# A nanobody on the Flavobacterium UvrABC ATPase subunit: substitutions at the interface

## The starting design and how it sits

The target is the ATPase subunit of excinuclease UvrABC from Flavobacterium, or possibly one domain of it. The UvrABC system cuts damaged stretches out of bacterial DNA. The binder is a nanobody of 123 residues, numbered here straight along the chain rather than by an antibody scheme.

Target sequence: MVELIDFLQGRRISILTPKLKSFSGDLKKVSQEIEDYGFFKLRINGKMIDVDQINTIKTNSNFVFDIDVVIDRLTLNKDNNIISQFLKSLSIALRHGDGSKIVVFLDFDTKEEFRFQMSEDILKNIQL

Starting binder sequence: QVQLVESGGGLVQAGGSLRLSCTASGRTFSEFQMAWFRQAPGKERDRVSAISARDGNTWYHDSVKGRFTISRDNAKNTVYLQMNSLKPEDTAVYYCAALELLTEDEVEFLDYWGQGTQVTVSS

Structure prediction before any mutation:
């Protein structure tokens, strides 16, 4: 946990969780289910899309979809309130993910993407 | 405008291998999902394989898993389909497709297609 926080320290990040990989089913149905859980933004095939925009498009059955749910955005620092928000967002990401325990951090300023598989020790820390 | 040109098709005996290539022109395709489709006579066109633009994530139809491998070389604007252990039921016209997701004003799914290359697998 300390290594992850130190690595992300000072970054403006989006926290995403992989939900579906190479999905070839009904995109509108899946996005509605995600909205019902209270999420309003997805990353689909690498593009940030608001869930309500999906309802207005013509779907294309030729596509497969990599779907990540955007969980939170924050500037990470060592303030106790920020660390608490970060840990809560990690817990939410793991609850709504695909079971792989991967959480994605996207640096808003550098556009760098970091994919971390949460270890057993990290998982114990975020369940407090 | 994106133009896709397939190559590498032909006649091969069952158990053999072919490597299909598809080269894009007009735009760099590093932002496209690339895919291979096939259509046998009298059948609907089916997706065979796809490869993501960003993460290298791949998808395979169950009938080709373990036998076919999709890969891409973004520097050459080229996607490949390595086809091993070919079977007569793999006989089809194989199409390359580029799939673009636009998000600026409206969300839009655009697809671009090659002319196809024939693959024939003899018994």
């Amino acid at each position: 946990m300390v290594e992850l926080i130190d690595f992300l320290q000072g970054r403006r990040i989006s926290i995403l969780t992989p939900k579906l990989k190479s999905f070839s089913g009904d995109l509108k149905k899946v996005s509605q289910e995600i909205e019902d859980y209270g999420f309003f933004k997805l990353r689909i095939n690498g593009k940030m899309i608001d869930v309500d925009q999906i309802n207005t498009i013509k779907t294309n059955s030729n596509f497969v979809f990599d779907i990540d749910v955007v969980i939170d955005r924050l500037t990470l620092n060592k303030d106790n309130n920020i660390i608490s928000q970060f840990l809560k967002s990690l817990s939410i990401a793991l609850r709504h993910g695909d079971g792989s325990k991967i959480v994605v951090f996207l640096d808003f300023d550098t556009k760098e993407e970091f994919r971390f598989q949460m270890s057993e020790d990290i998982l114990k820390n975020i369940q407090l | 405008q994106v133009q896709l040109v397939e190559s590498g098709g032909g006649l091969v005996q069952a158990g053999g291998s072919l490597r299909l290539s598809c080269t894009a022109s007009g735009r760099t395709f590093s932002e496209f999902q690339m895919a291979w489709f096939r259509q046998a006579p009298g059948k609907e066109r089916d997706r065979v394989s796809a490869i993501s633009a960003r993460d290298g994530n791949t998808w395979y139809h169950d009938s080709v898993k373990g036998r076919f491998t999709i890969s891409r070389d973004n520097a050459k604007n080229t996607v490949y389909l390595q086809m091993n252990s070919l079977k007569p039921e793999d006989t089809a016209v194989y199409y390359c497709a580029a799939l673009e997701l636009l998000t600026e004003d409206e969300v839009e799914f655009l697809d671009y297609w090659g002319q196809g290359t024939q693959v024939t697998v003899s018994s």

Everything below, structures and binding effects alike, comes from computation; none of it has been measured at the bench.

In the starting model, the long CDR3 loop lies on a largely greasy part of the target. Binder L101 touches target I44, K47 and I49; T103 touches K47 and I49; V107 reaches I49, Q53 and I57; and F109 sits among L27, I57, T59, N60, F63 and F65. L99 rests against N62 and F63, while D111 hydrogen-bonds to N62.

CDR2 covers a more polar, charged area. Binder R54 forms a salt bridge with target E113, D55 forms one with R115, and N57 hydrogen-bonds to D66. From CDR1, E31 pairs with K47, and the Q33 side chain hydrogen-bonds to the backbone of V64. Framework residue R47 holds the backbone of S61 and N62.

Each mutant below is compared with the incumbent, the best design at that point.

## T103V

T103V likely favors complex formation, by a plain predicted margin over the starting design, and becomes the incumbent. Position 103 is in CDR3, facing target K47 and I49. Valine touches the same two residues as threonine did, but without the hydroxyl group. A greasier side chain probably suits the surface beside I49 better. Elsewhere, binder Q33 now also makes side-chain contact with V64, and N57 with D66.

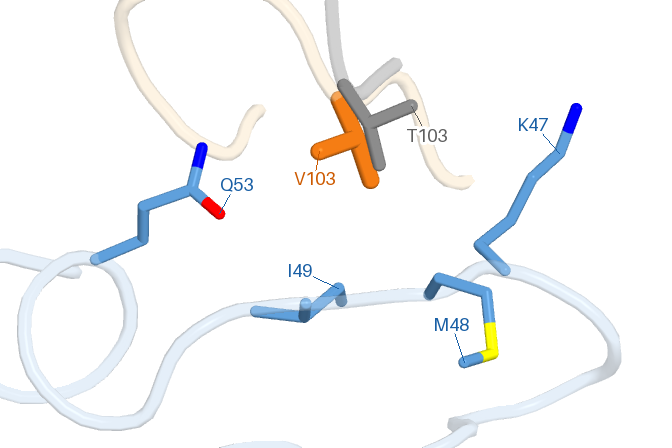
Close-up of T103V, with the old side chain in gray, the new one in orange and target residues K47, M48, I49 and Q53 in blue. Here and below, any dashes link polar atoms that lie close in one sampled model; the text follows the consensus of the predictions, so the two can differ.

## L101K

Applied to this binder, L101K is predicted to be strongly detrimental to binding the target, so the T103V mutant remains the incumbent. Leucine 101, in CDR3, nestles against target I44, K47 and I49. The model of the lysine mutant is too uncertain to show what replaces those contacts. The likely problem is charge: lysine puts a positive group where the target offers two isoleucines and a lysine of its own.

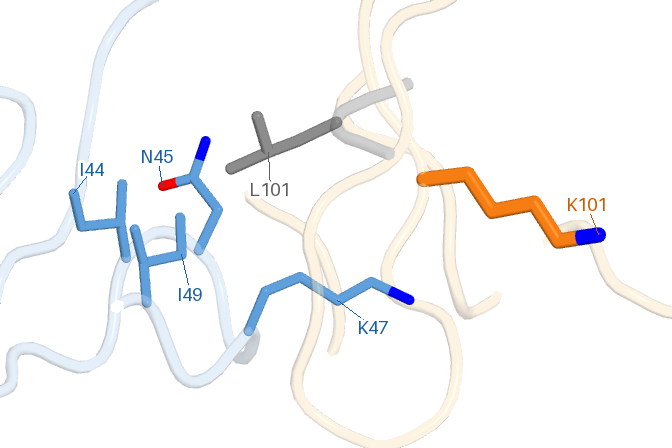
Close-up of L101K, with the variant laid onto the earlier design's pose and target residues I44, N45, K47 and I49 drawn.

## L99F

Basically, L99F pushes predicted binding nowhere, and the incumbent is unchanged. Residue 99, near the start of CDR3, rests against target N62 and F63. Phenylalanine keeps both neighbors, so one greasy side chain stands in for another. The model does lose the hydrogen bond between binder D111 and target N62. Perhaps the larger aromatic surface makes up for that loss, though the contacts alone cannot settle it.

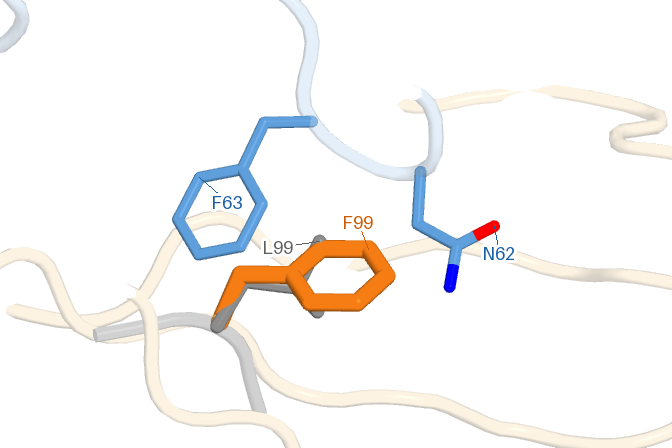
Close-up of L99F beside target residues N62 and F63.

## L110V

Seemingly, the L110V mutant's predicted affinity for the target, compared with that of the incumbent, is about the same. The substitution is not carried forward. Residue 110 lies late in CDR3, at the edge of the contact area, where leucine only grazes target F63. Valine is slightly smaller and does no more. With so little contact on either side of the change, a flat result is unsurprising.

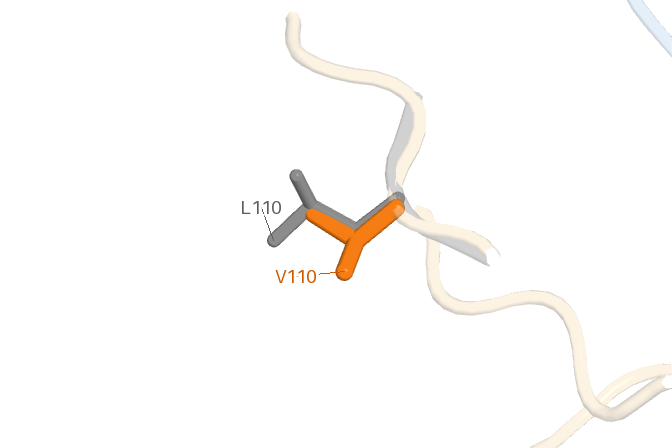
Close-up of L110V, where no target residue is close enough to be drawn.

## L99F, V107T and D111H

Computed L99F, V107T and D111H vs. the incumbent; outcome strongly negative for predicted binding. The incumbent stays. All three positions are in CDR3. Before the change, L99 touches target N62 and F63, V107 touches I49, Q53 and I57, and D111 hydrogen-bonds to N62. The mutant's pose is too uncertain for its new contacts to be read.

L99F alone is predicted to be neutral, so the damage probably involves V107T, D111H or the combination. V107T does put a polar hydroxyl beside two isoleucines, but nothing here separates its effect from that of D111H.

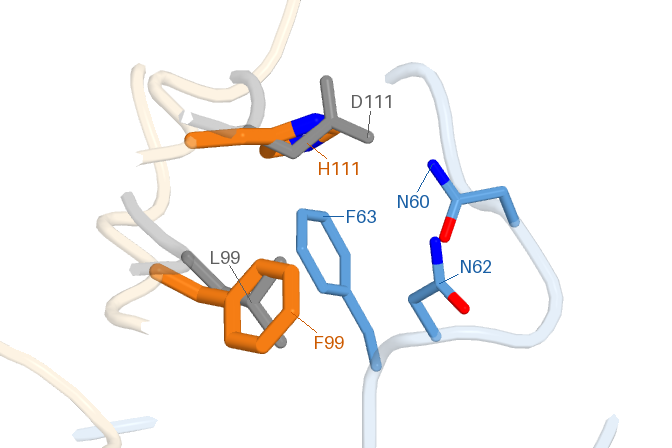
Close-up of L99F and D111H, with target residues N60, N62 and F63 drawn.

## D55N

D55N likely disfavors complex formation, a plain predicted loss, and is not carried forward. Position 55 is in CDR2. In the incumbent's model, aspartate sits near target D66, a pairing of like charges that looks unfavorable. Asparagine removes the charge, keeps roughly the same size and only brushes D66. Relief from repulsion might have been expected to help, so the listed contacts do not explain this result.

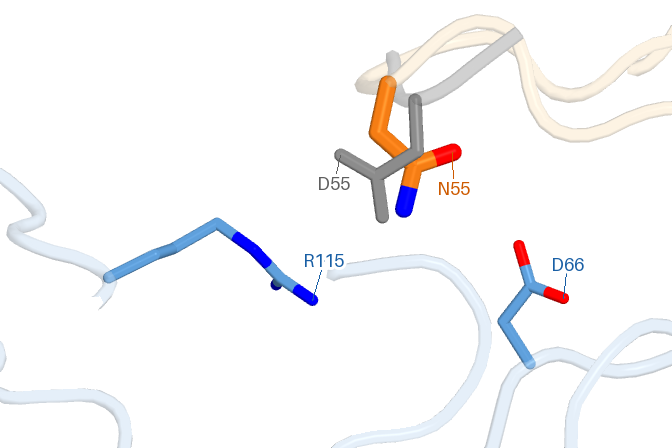
Close-up of D55N near target residues D66 and R115.

## V103Q

Applied to this binder, V103Q is predicted to be strongly detrimental to binding the target, and valine stays in the incumbent. Valine 103 sits against target K47 and I49. Glutamine gains hydrogen bonds, from its side chain to the backbone of M48 and to Q53, and still touches I49, but it loses K47. Nearby, L99 no longer meets N62, and F109 no longer meets F63.

More hydrogen bonds therefore do not mean better predicted binding here. A likely reason is that a polar side chain fits poorly in a greasy spot, in keeping with the predicted gain from replacing threonine with valine.

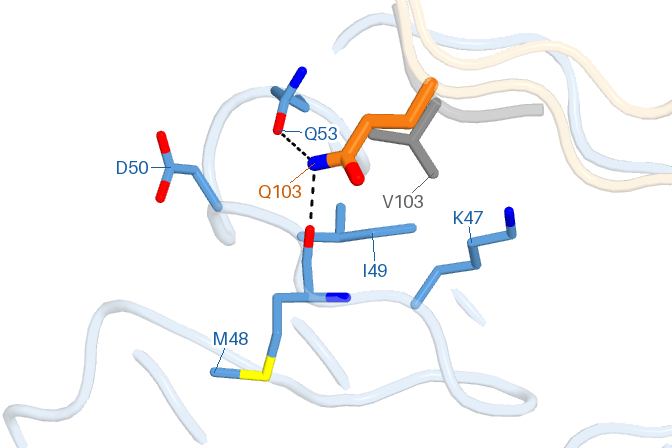
Close-up of V103Q, with target residues K47, M48, I49, D50 and Q53 drawn.

## S52T, D55Y and D105G

Basically, the S52T, D55Y and D105G set pushes predicted binding upward, by a plain margin, and the triple mutant becomes the incumbent. Two of the changes are in CDR2. Serine 52 only grazed target D66, while threonine touches it firmly and hydrogen-bonds to it. Aspartate 55 sat near D66 with the same charge; tyrosine instead hydrogen-bonds to R43 and E113 and lies against R115. In CDR3, residue 105 stays at the margin near Q53 before and after.

The new CDR2 contacts offer a plausible reason for the gain, but the three substitutions arrive together and their shares are unknown. Around them, R47 gains a hydrogen bond to S24, A50 meets V64, and W59 shifts from S22 to S24.

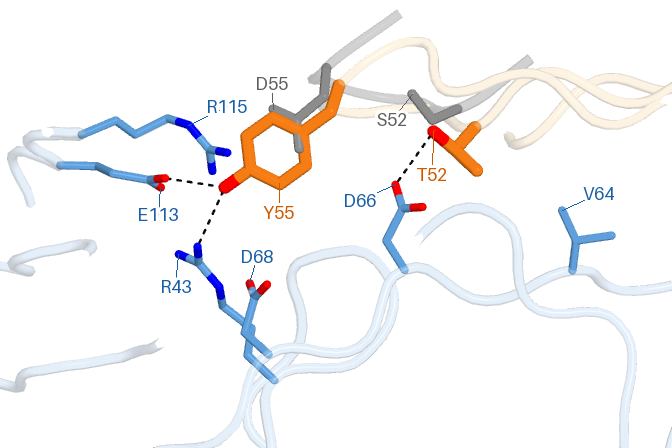
Close-up of D55Y and S52T, with target residues R43, V64, D66, D68, E113 and R115 drawn.

## L99I, L101E and L110P

Seemingly, the L99I, L101E and L110P mutant's predicted affinity for the target, compared with that of the incumbent, is far lower. None of the three is kept. Isoleucine 99 still touches target N62 and F63. Glutamate 101 forms a salt bridge with K47 but gives up I44. Proline 110 loses the faint contact with F63. The neighbors suffer too: V103 no longer touches K47 or I49, and V107 drops I49.

The lost greasy contacts probably outweigh the new salt bridge, although the combination hides which substitution is to blame.

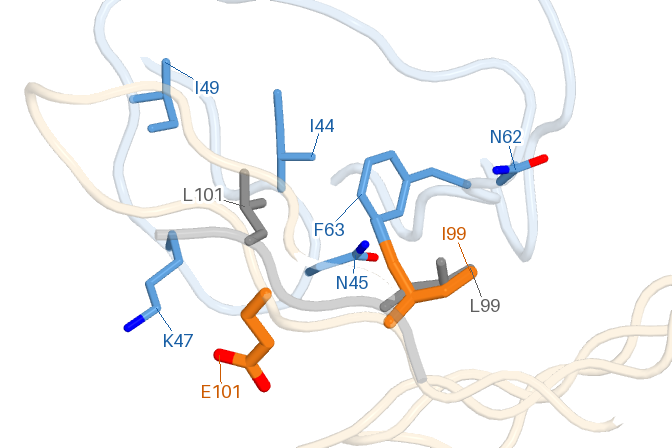
Close-up of L101E and L99I, with target residues I44, N45, K47, I49, N62 and F63 drawn.

## Y55K

Computed Y55K vs. the incumbent; outcome flat for predicted binding, so tyrosine remains. Tyrosine 55 in CDR2 hydrogen-bonds to target R43 and E113 and lies against R115. Lysine trades these for a salt bridge with D68 and contact with D66, but it also brings its positive charge close to R43 and R115. Attraction to the aspartates and repulsion from the arginines may roughly cancel in this mixed-charge area.

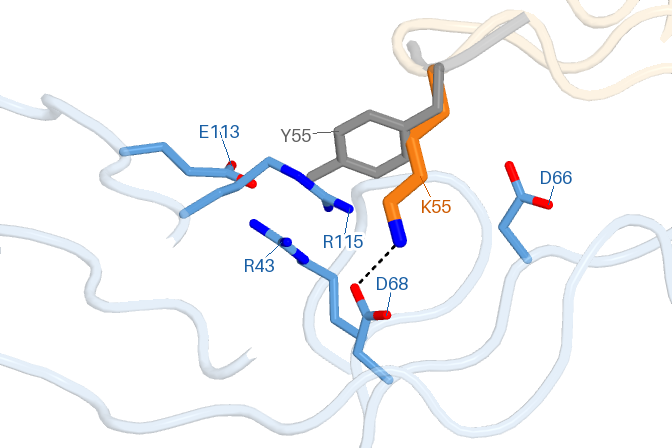
Close-up of Y55K, with target residues R43, D66, D68, E113 and R115 drawn.

## E100D, L101I and F109L

The combination of E100D, L101I and F109L likely leaves complex formation unaffected, as far as the model can predict, and the incumbent stands. All three residues are in CDR3. Aspartate 100 gains a salt bridge with target K47, where glutamate only skirted F63. Isoleucine 101 keeps I44 and K47, adds N45, F63 and F65, and hydrogen-bonds to K47 through its backbone. Leucine 109 keeps I57, N60 and F63 but loses F65, while its backbone hydrogen-bonds to N60.

Against these gains, R47 loses its bond to S24 and V103 its contact with K47. The changes may offset one another, but no single substitution can be judged neutral from this set.

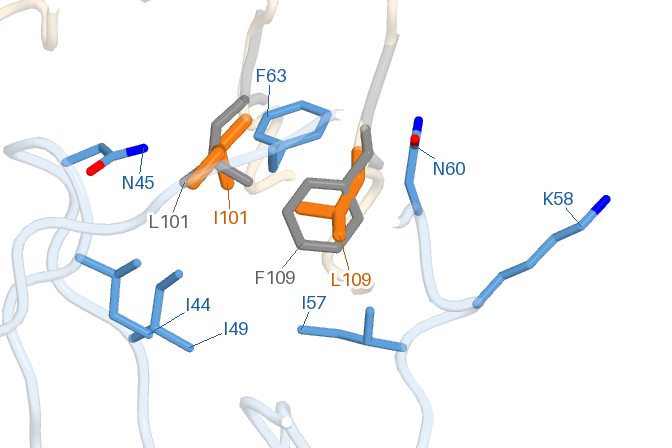
Close-up of F109L and L101I, with target residues I44, N45, I49, I57, K58, N60 and F63 drawn.

## A53P

Applied to this binder, A53P is predicted to be beneficial for binding the target, by a plain margin, and it is carried into a new incumbent. Residue 53 is in CDR2. Alanine makes no steady contact with the target, whereas proline rests against N45. Its larger side chain probably helps by covering more of the surface there. The model also shows E31 in a salt bridge with K47 and T52 touching S22, neither of which the previous incumbent has.

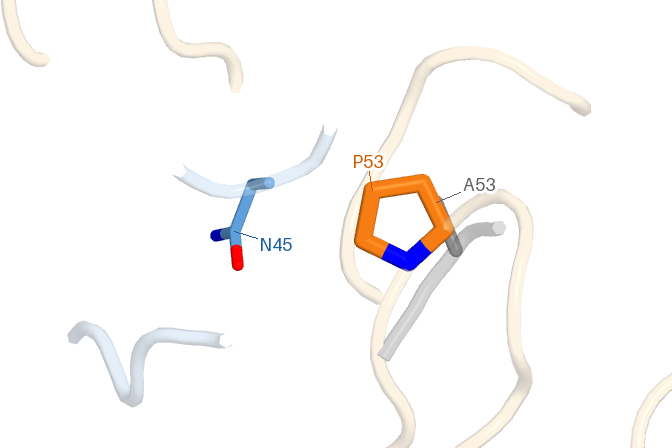
Close-up of A53P beside target residue N45.

## R54V

Basically, R54V pushes predicted binding downward, by a plain margin, and arginine stays. In the incumbent, binder R54 in CDR2 lies at the fringe, lightly touching target G46 and E113. Valine stays near G46 but no longer reaches E113. Next door, Y55 gains contact with D66 and a hydrogen bond to D68, yet the overall prediction still falls. The likely loss is arginine's positive charge, which suits the negative charge of E113.

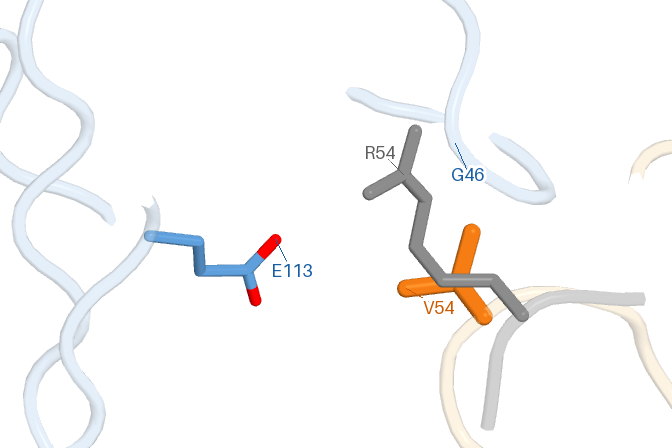
Close-up of R54V near target residues G46 and E113.

## N57E, L99H and V103Y

Seemingly, the N57E, L99H and V103Y mutant's predicted affinity for the target, compared with that of the incumbent, is lower, and all three substitutions are dropped. Glutamate 57 in CDR2 still touches target K21 and D66 but loses the hydrogen bond to D66. In CDR3, histidine 99 keeps N62 and F63, while tyrosine 103 leaves K47, reaches M48, I49 and Q53, and hydrogen-bonds to D50.

Placing glutamate beside D66 sets two negative charges together, a likely handicap. The other two changes could contribute as well, and the set does not separate them. Nearby, D111 gains a hydrogen bond to N60, while both G105 and V107 lose their contacts with Q53.

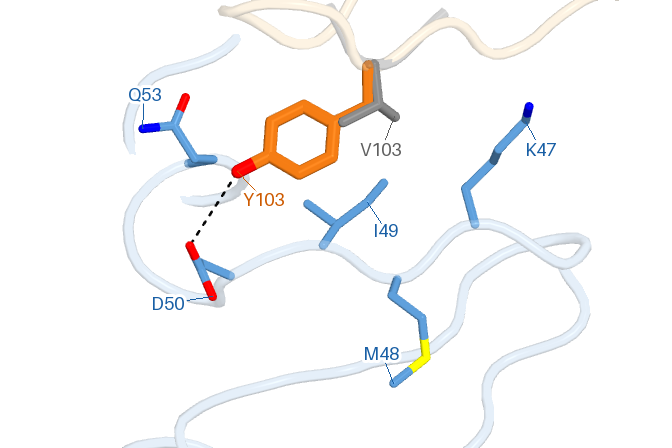
Close-up of V103Y, with target residues K47, M48, I49, D50 and Q53 drawn.

## L101I

Computed L101I vs. the incumbent; outcome negative for predicted binding, by a plain margin. Leucine is retained. It touches target I44, K47 and I49; isoleucine keeps the first two, swaps I49 for T59 and F63, and adds a backbone hydrogen bond to K47. Binder E100 and E106 gain salt bridges with K47, but E31 loses its own, V103 loses I49, and G105 loses its backbone bond to Q53.

Both side chains are greasy, so polarity is not the issue; the difference in shape, and the lost contacts with I49, may be. The same substitution sits in a mutant predicted to be neutral alongside E100D and F109L, before A53P, so its cost may depend on its surroundings.

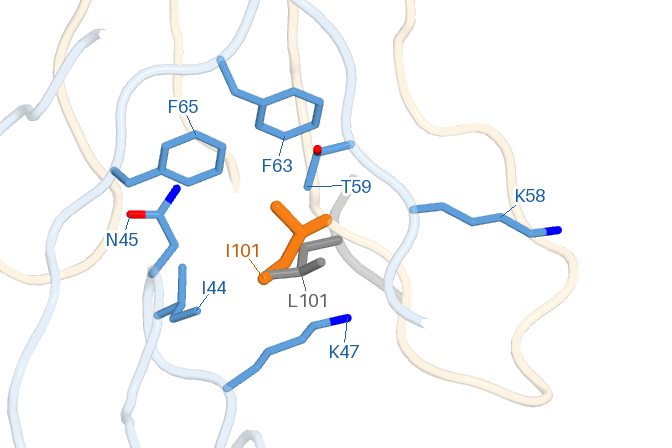
Close-up of L101I, with target residues I44, N45, K47, K58, T59, F63 and F65 drawn.

## L101E

L101E likely disfavors complex formation, a plain predicted loss, and the incumbent holds. Where leucine 101 touches target I44, K47 and I49, glutamate keeps only K47. The salt bridge between binder E31 and K47 also disappears. Glutamate's charge is opposite to that of K47, but this probably does not repay the loss of greasy contact with the two isoleucines.

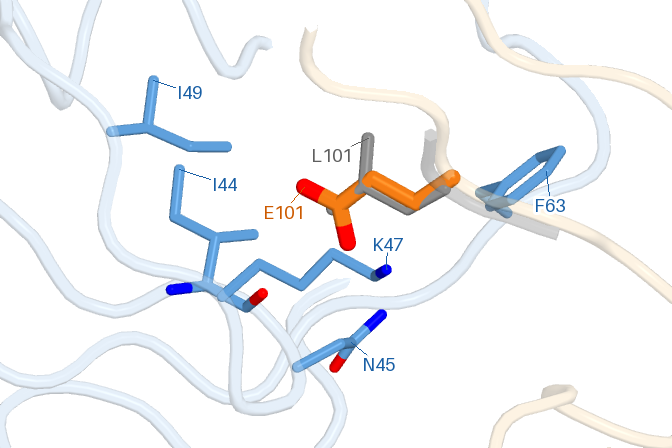
Close-up of L101E, with target residues I44, N45, K47, I49 and F63 drawn.

## N57G, L99T and V107W

Applied to this binder, the N57G, L99T and V107W set is predicted to be strongly detrimental to binding the target, and the incumbent is unchanged. In it, N57 touches K21 and D66 and hydrogen-bonds to D66, L99 touches N62 and F63, and V107 touches I49, Q53 and I57. The mutant's model is too unsure to show what follows.

Glycine has no side chain with which to keep the D66 bond, threonine is more polar than leucine, and tryptophan is much bulkier than valine. Any of these could hurt, and the set cannot say which does.

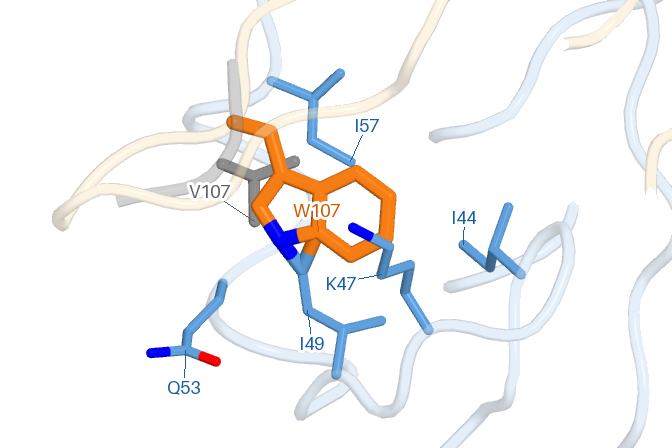
Close-up of V107W, with target residues I44, K47, I49, Q53 and I57 drawn.

## The best design

The best design overall is the A53P mutant, which carries S52T, A53P, D55Y, T103V and D105G. Its binding is predicted to be far better than that of the starting design.

Best binder sequence: QVQLVESGGGLVQAGGSLRLSCTASGRTFSEFQMAWFRQAPGKERDRVSAITPRYGNTWYHDSVKGRFTISRDNAKNTVYLQMNSLKPEDTAVYYCAALELLVEGEVEFLDYWGQGTQVTVSS

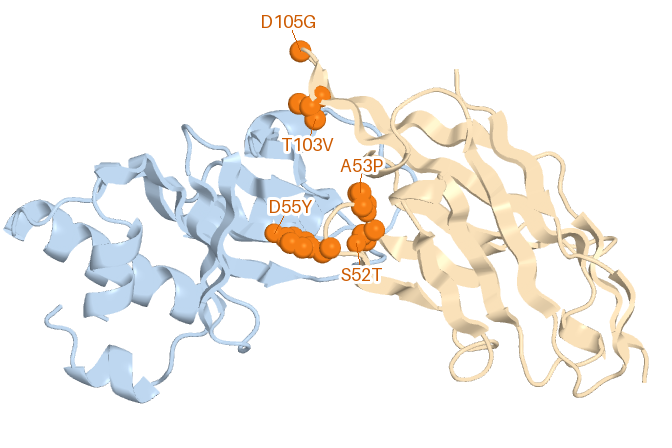
The whole final complex, with the target in pale blue, the binder in pale orange and the side chains that differ from the start shown as orange spheres.

## What this target wants from a binder

The predictions favor a greasy CDR3 against target I44, I49, I57, F63 and F65. Position 101 is best left as leucine: lysine, glutamate and isoleucine each lose when tried alone, with lysine the worst, though isoleucine is tolerated in one combination. Position 103 favors valine over threonine and strongly disfavors glutamine, even with its extra hydrogen bonds. Position 99 accepts leucine or phenylalanine. Valine at 107 looks worth keeping, but threonine and tryptophan were tried only within losing sets. Phenylalanine 109 makes broad contact, and leucine there is tolerated in company.

CDR2 meets a surface of mixed charge, where side chains need to match their immediate neighbors. Arginine at 54 is favored over valine, near E113. At 55, tyrosine and lysine are predicted to be equivalent, while replacing the original aspartate with asparagine costs binding for reasons that remain unclear. Proline at 53 is favored over alanine. Threonine at 52 adds contact with D66, but its own contribution is unproven. Asparagine 57 bonds to D66, and both sets that replace it lose, without showing that it is the cause.

The main things to avoid are charged or strongly polar side chains against the isoleucines, and trading greasy contact there for a new hydrogen bond or salt bridge. E31, Q33 and R47 also make polar contacts in the best model, but no substitution tests how much they matter.